The target is the HutD protein from Actinomycetes.

Target sequence: MSGGRTVRADDVAPRPWPNGGGTTRELARAGDGSWRISLATIESDGPFSLFPGLHRLLTVVEGPVLDLTVDGVPQVVEPQRPFAFSGEAEVVASVPEGPVRALNVIADASVAAYCTVLELGRGSALPLAVDQAAYVITGEARGSLVIGPGEVAGRGTVAVVTVEAG

Starting minibinder sequence: MPKSEFFRRVQRIAHTAAEDDGLDVPSKSRFDGDVIHVIFRVKLPGPDPGLPSATVDAKFPLEDEYMKRHLSRIEEAVEEIKGLL

All structures here are modelled, and every effect on binding is predicted from them rather than measured.

## Position 3

Can you tell me whether K3R improves or worsens predicted binding? It worsens it. Lys3, in the binder's first helix, rests against the target's Pro127. Arginine keeps the charge, but the mutant cannot be placed reliably on the target, so contacts offer no explanation. The starting design remains the parent, the best design so far.

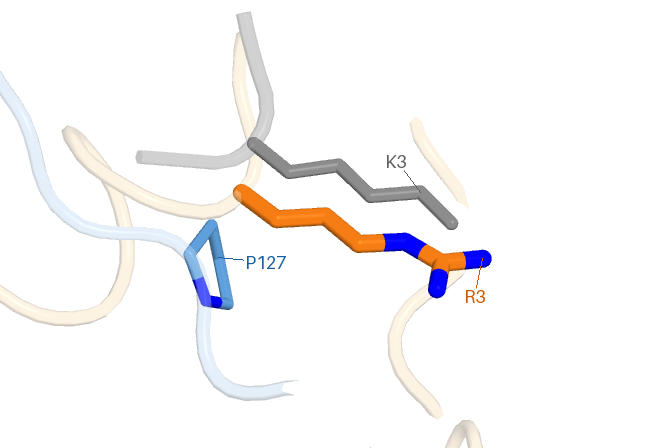
K3R beside the target's Pro127, with the old side chain gray, the new one orange and target residues blue. Only one of the repeated predictions is pictured each time, with dashes for its possible hydrogen bonds; some don't hold up in repeat predictions, and the text doesn't count them.

## Positions 7 and 15

Hypothetically, would F7L/H15M make binding worse or better? Neither, by prediction. Leucine preserves Phe7's hydrophobic contacts with the target's Leu118 and Val160. Methionine, like His15, lies against the target's Tyr114, and also reaches its Leu57. Similar packing may explain the similar result, and the parent stays.

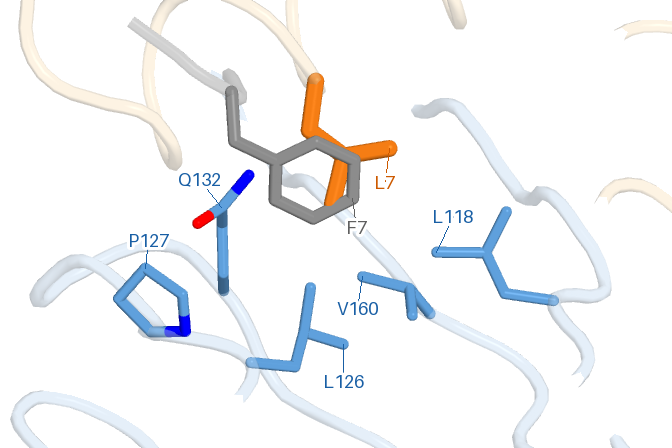
F7L among the target's Leu118, Leu126, Pro127 and Val160.

## Positions 11 and 19

How would you characterise the outcome of Q11W/E19V? Improved predicted binding. Trp11 gives up glutamine's hydrogen bonds to the target's Thr162 and Val160, but packs against its Thr116 and Leu118, with a backbone hydrogen bond to Thr116. Further along the helix, Glu19 has no steady partner, whereas valine meets the target's Pro82 and Ala84. Either mutation could be responsible, and both enter the parent.

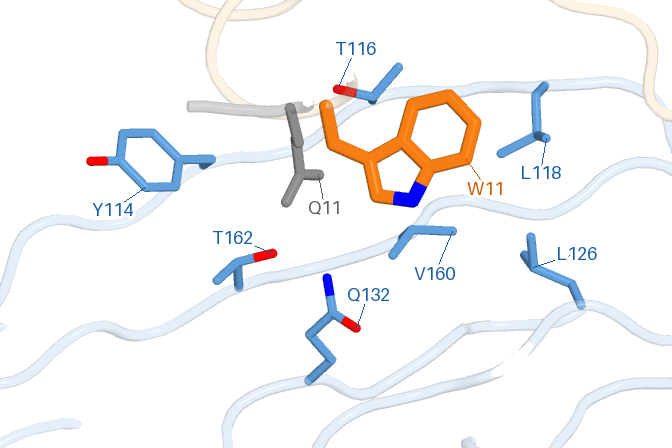
Q11W near the target's Tyr114, Thr116, Leu118 and Thr162.

## Positions 7 and 8

Which word fits the predicted binding of F7M/R8M, stronger or weaker? Weaker. In the parent, Phe7 touches the target's Leu126 and Pro127, and Arg8 forms a salt bridge with the target's Glu164. Methionine cannot supply that charge, a possible cause, though the mutant's placement is uncertain. Neither mutation is kept.

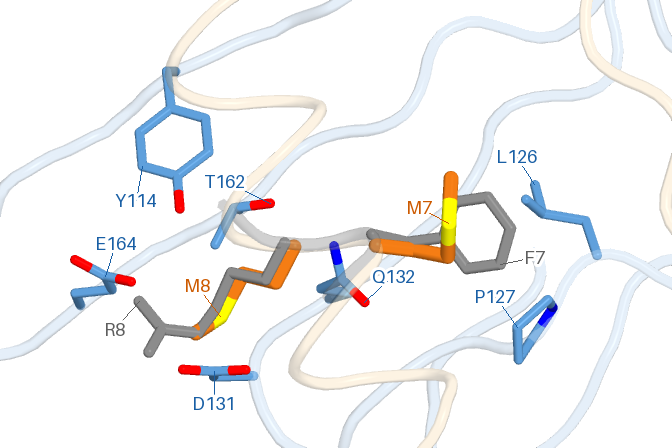
F7M/R8M with the target's Leu126, Pro127, Asp131 and Glu164.

## Positions 15 and 31

Does H15Q/F31L compromise binding? Yes, severely, according to the prediction. The parent's His15 packs against the target's Leu57 and Tyr114 and hydrogen-bonds to its Cys115 backbone. Phe31, on the binder's first strand, covers the target's Leu120, Ser124 and Ala125. With no dependable model of the mutant complex, we cannot divide the blame, and the parent stands.

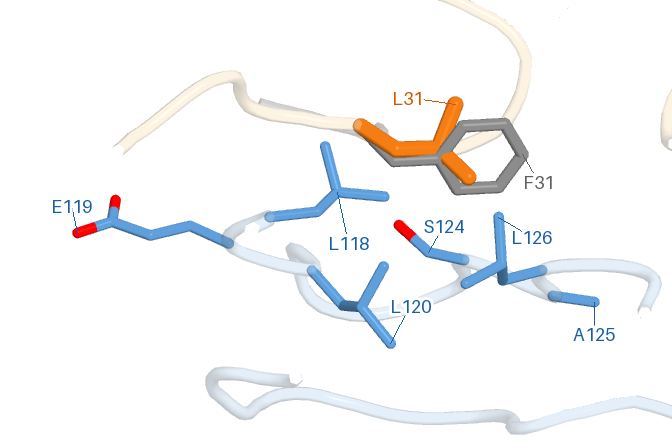
F31L beside the target's Leu120, Ser124 and Ala125.

## Positions 15 and 29

Could H15M/S29A weaken the interaction? Yes, it is predicted to weaken it greatly. The binder again loses His15's hydrogen-bonding ring, and it also loses the hydroxyl of Ser29, a strand residue that touches the target's Leu118 and pairs with its Glu119 backbone. The new contacts are too uncertain to read, and we keep the parent.

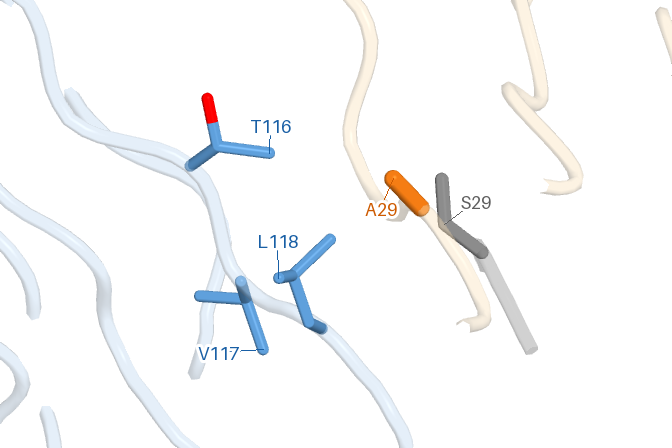
S29A near the target's Thr116, Val117 and Leu118.

## Positions 26 and 31

Does P26L/F31L improve or worsen modelled binding? It improves it. Leu31 retains phenylalanine's backbone hydrogen bonds to the target's Glu119, Gly121 and Ser124, and still packs against its Leu120 and Ser124, though no longer Ala125. The binder's Pro26 has no steady contact, and Leu26 only grazes the target's Arg81.

These contacts do not explain the gain, although removing a proline may suit the strand. Both mutations are carried forward. Since F31L is tolerated here, H15Q becomes the likelier cause of the earlier loss.

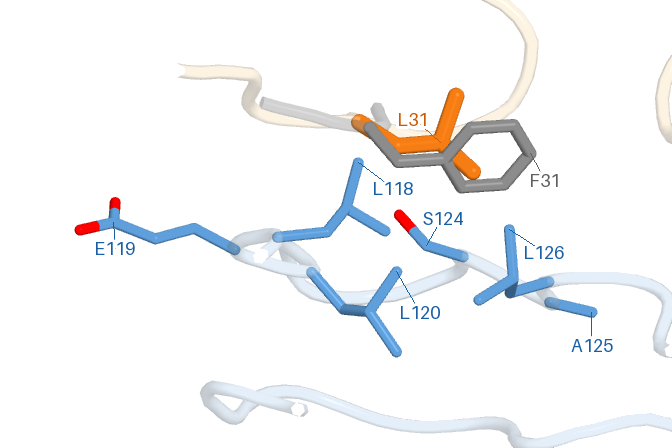
F31L with the target's Glu119, Leu120, Ser124 and Ala125.

## Leucine at 11

Would W11L make binding worse or better? Much worse, by prediction. The parent's Trp11 now spans the target's Tyr114, Thr116 and Val160, while leucine reaches only Thr116. It probably covers too little surface and has no polar group to compensate. The parent keeps tryptophan.

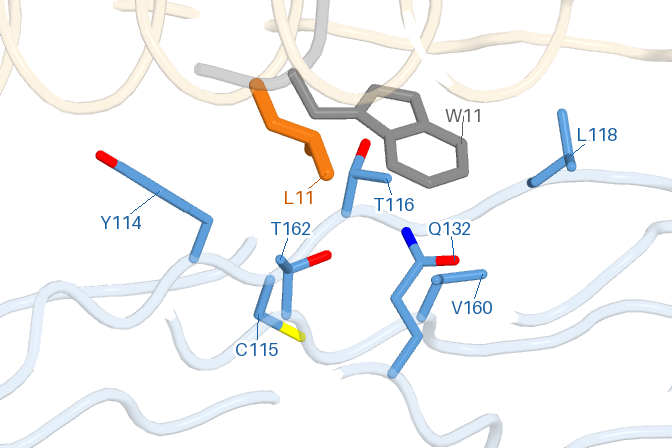
W11L facing the target's Tyr114, Thr116 and Val160.

## Glutamine at 11

How would you describe the outcome of W11Q? Predicted binding improves. Glutamine packs against the target's Tyr114 and Thr116, and hydrogen-bonds to its Thr116, Thr162 and Val160 backbone. This threonine-lined patch appears to favor a well-placed amide over a broad ring, and either over leucine.

Gln11 returns to the parent. That suggests E19V drove the earlier gain from Q11W/E19V.

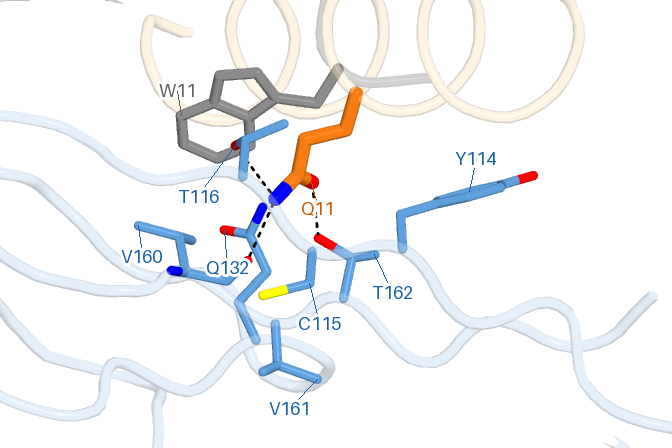
W11Q among the target's Tyr114, Thr116, Val160 and Thr162.

## Position 8

Stronger or weaker: which describes R8E? Far weaker in the prediction. The binder's Arg8 forms salt bridges with the target's Asp131 and Glu164. Glutamate still touches the target's Thr162, but puts a negative charge beside both acids, probably turning attraction into repulsion. Arg8 stays.

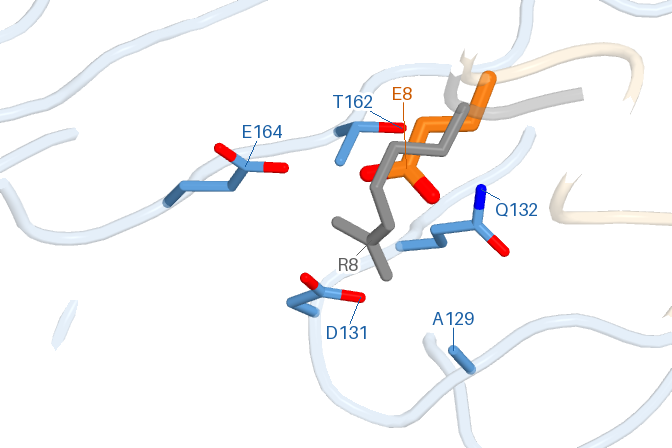
R8E beside the target's Asp131, Thr162 and Glu164.

## Proline at 31

Can you tell me if L31P compromises binding? Yes, predicted binding falls sharply. Proline keeps leucine's contact with the target's Leu120 and the bonds to its Gly121 and Ser124, but loses the backbone pairing with its Glu119. Proline has no amide hydrogen to donate, which likely interrupts the joining of the two strands. The parent is unchanged.

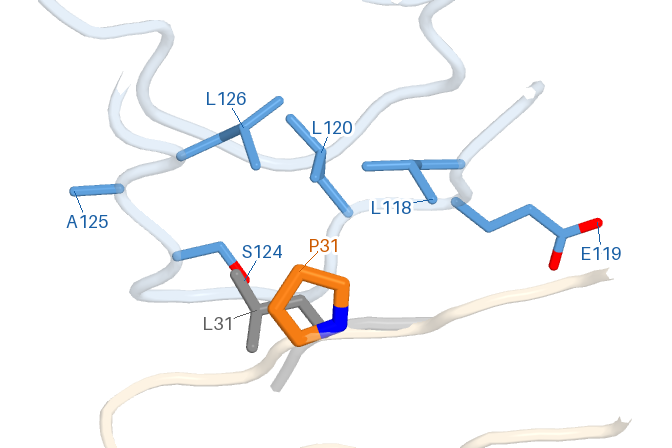
L31P near the target's Glu119, Leu120 and Ser124.

## Histidine at 31

Could L31H weaken the interaction? Yes, a large loss is expected. Histidine hydrogen-bonds to the target's Ala125 backbone, but gives up leucine's packing against the target's Leu120 and the pairing with its Glu119 and Gly121. The polar ring seems to draw this end of the strand away from its partner. Leu31 stays.

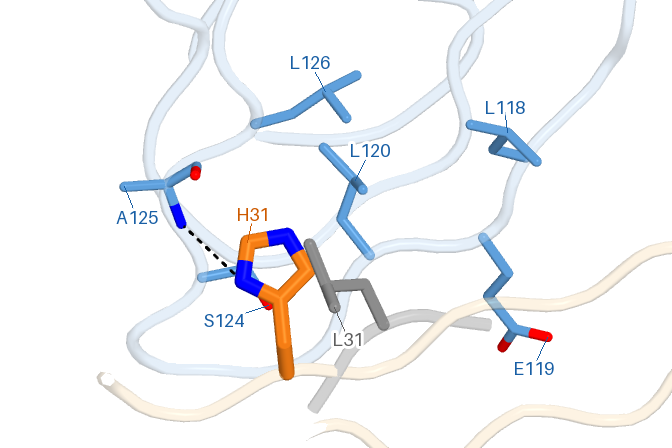
L31H with the target's Glu119, Leu120, Ser124 and Ala125.

## Positions 25 and 30

Does V25W/R30I improve or worsen predicted binding? It worsens it considerably. On the binder's strand, Trp25 keeps valine's backbone hydrogen bond to the target's Arg81. Ile30 still touches the target's Glu119 but loses arginine's salt bridge to it. That may matter, although the binder's Lys28 takes over the bridge and tryptophan's bulk could also contribute. Both mutations are dropped.

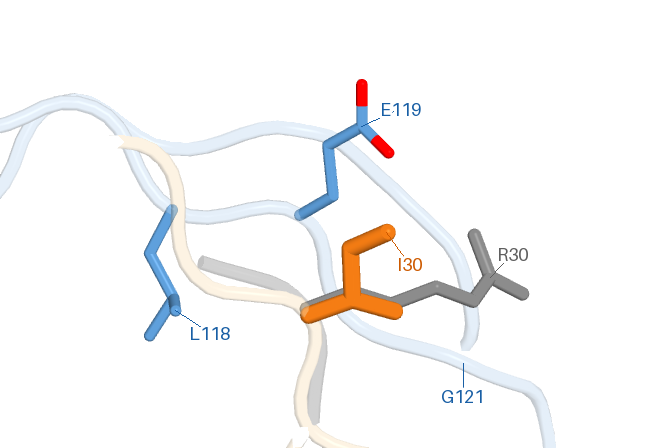
R30I beside the target's Leu118, Glu119 and Gly121.

## Positions 24 and 29

Suppose we make D24P/S29A: is binding worse or better? Worse, as computed. Pro24 replaces aspartate's salt bridge to the target's Arg81 with simple packing. Ala29 keeps serine's pairing with the target's Glu119 and adds contacts with its Leu118 and Gly121. The binder also shifts, and its Val25 loses the bond to the target's Arg81. A looser hold on that arginine may outweigh the gains, and the parent remains.

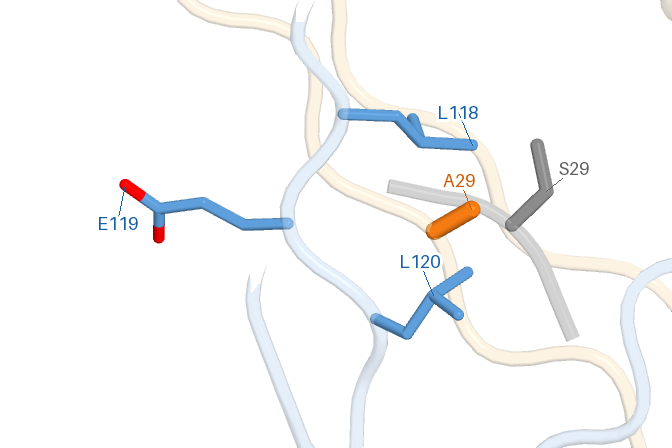
S29A near the target's Leu118, Glu119 and Leu120, with the old binder laid onto the new pose.

## Positions 3 and 7

How would you characterise K3L/F7I? Predicted binding is improved. Leu3 sits against the target's Pro127 and Ile7 against its Leu118, as their predecessors do. The binder's Ser4 gains a backbone hydrogen bond to the target's Gln132, and the binder's Ser29 now meets that same Leu118. Aliphatic side chains may seat the helix better on this nonpolar patch, but neither mutation can be credited alone. Both join the parent.

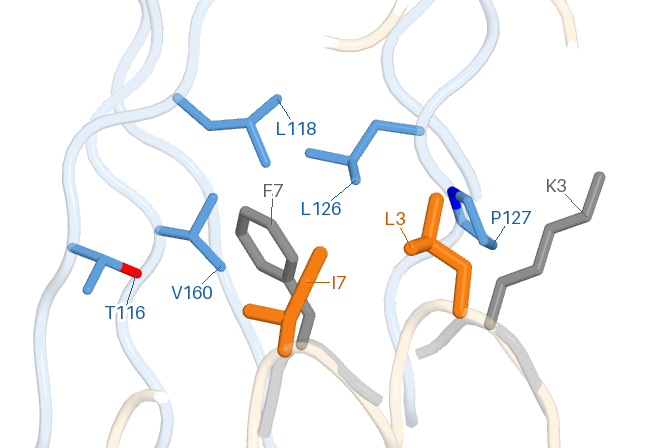
K3L/F7I facing the target's Leu118, Leu126 and Pro127.

## Positions 11 and 24

Which word would you pick for Q11H/D24W, stronger or weaker? Much weaker, by prediction. His11 touches the target's Thr116 but makes none of glutamine's hydrogen bonds. Trp24 merely brushes the target's Arg81, where aspartate forms a salt bridge. Either polar loss could account for the drop, and neither mutation is retained.

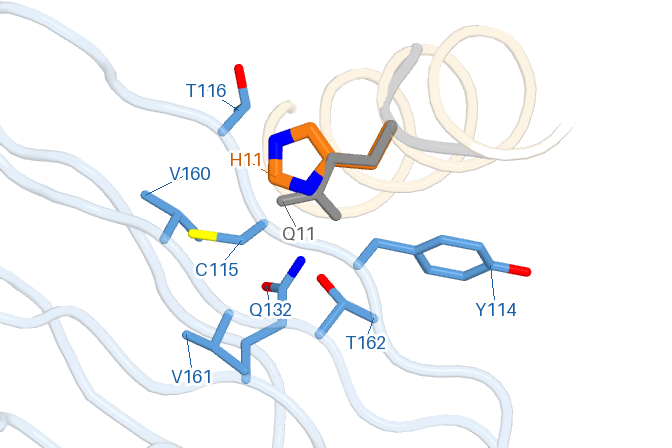
Q11H among the target's Tyr114, Thr116, Val160 and Thr162.

## Positions 25 and 32

Could V25I/D32L weaken the interaction? Yes, the predicted loss is large. Ile25 preserves the backbone bond to the target's Arg81, and Leu32, like Asp32, only skims the target's loop around Gly121. Elsewhere, the binder's Ile7 leaves the target's Leu118, and the binder's Lys43 approaches the target's like-charged Arg81. These changes may contribute, but contacts at the mutated sites explain little. The parent stands.

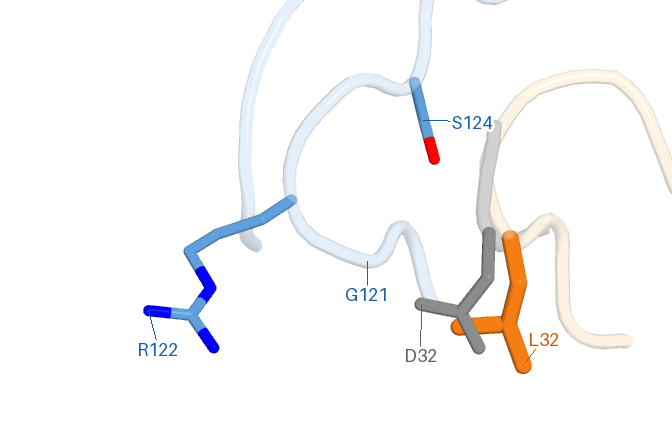
D32L beside the target's Gly121, Arg122 and Ser124.

## What the target wants

The best design carries K3L/F7I/E19V/P26L/F31L. It is predicted to bind far better than the start, with a confidently modelled interface.

Final sequence: MPLSEFIRRVQRIAHTAAVDDGLDVLSKSRLDGDVIHVIFRVKLPGPDPGLPSATVDAKFPLEDEYMKRHLSRIEEAVEEIKGLL

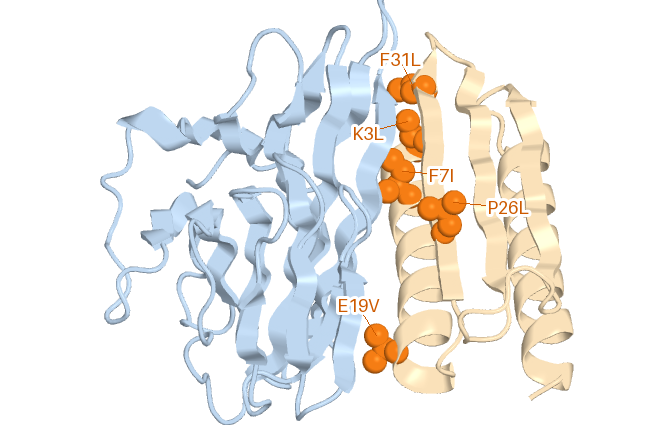
The final complex, with the target pale blue, the binder pale orange and side chains that differ from the start as orange spheres.

On the binder's helix, the predictions favor aliphatic residues at 3 and 7, taken together, against the target's Pro127 and Leu118. They favor a positive charge at 8 beside the target's Asp131 and Glu164, and glutamine at 11 to bond with its Thr116 and Thr162. The binder's Arg12 and His15 both lie against the target's Tyr114. Valine appears preferable to glutamate at 19, although it has no steady contact in the final model.

On the binder's strand, they favor backbone pairing with the target's Glu119 and Gly121, and a hydrophobic residue such as leucine at 31 against its Leu120. Leucine at 26, an acid at 24 facing the target's Arg81 and a base at 30 facing its Glu119 also look useful, though that evidence comes from double mutants.

The predictions argue against an acid at 8, leucine at 11, and proline or histidine at 31. More broadly, they discourage trading a matched salt bridge or hydrogen bond for hydrophobic bulk.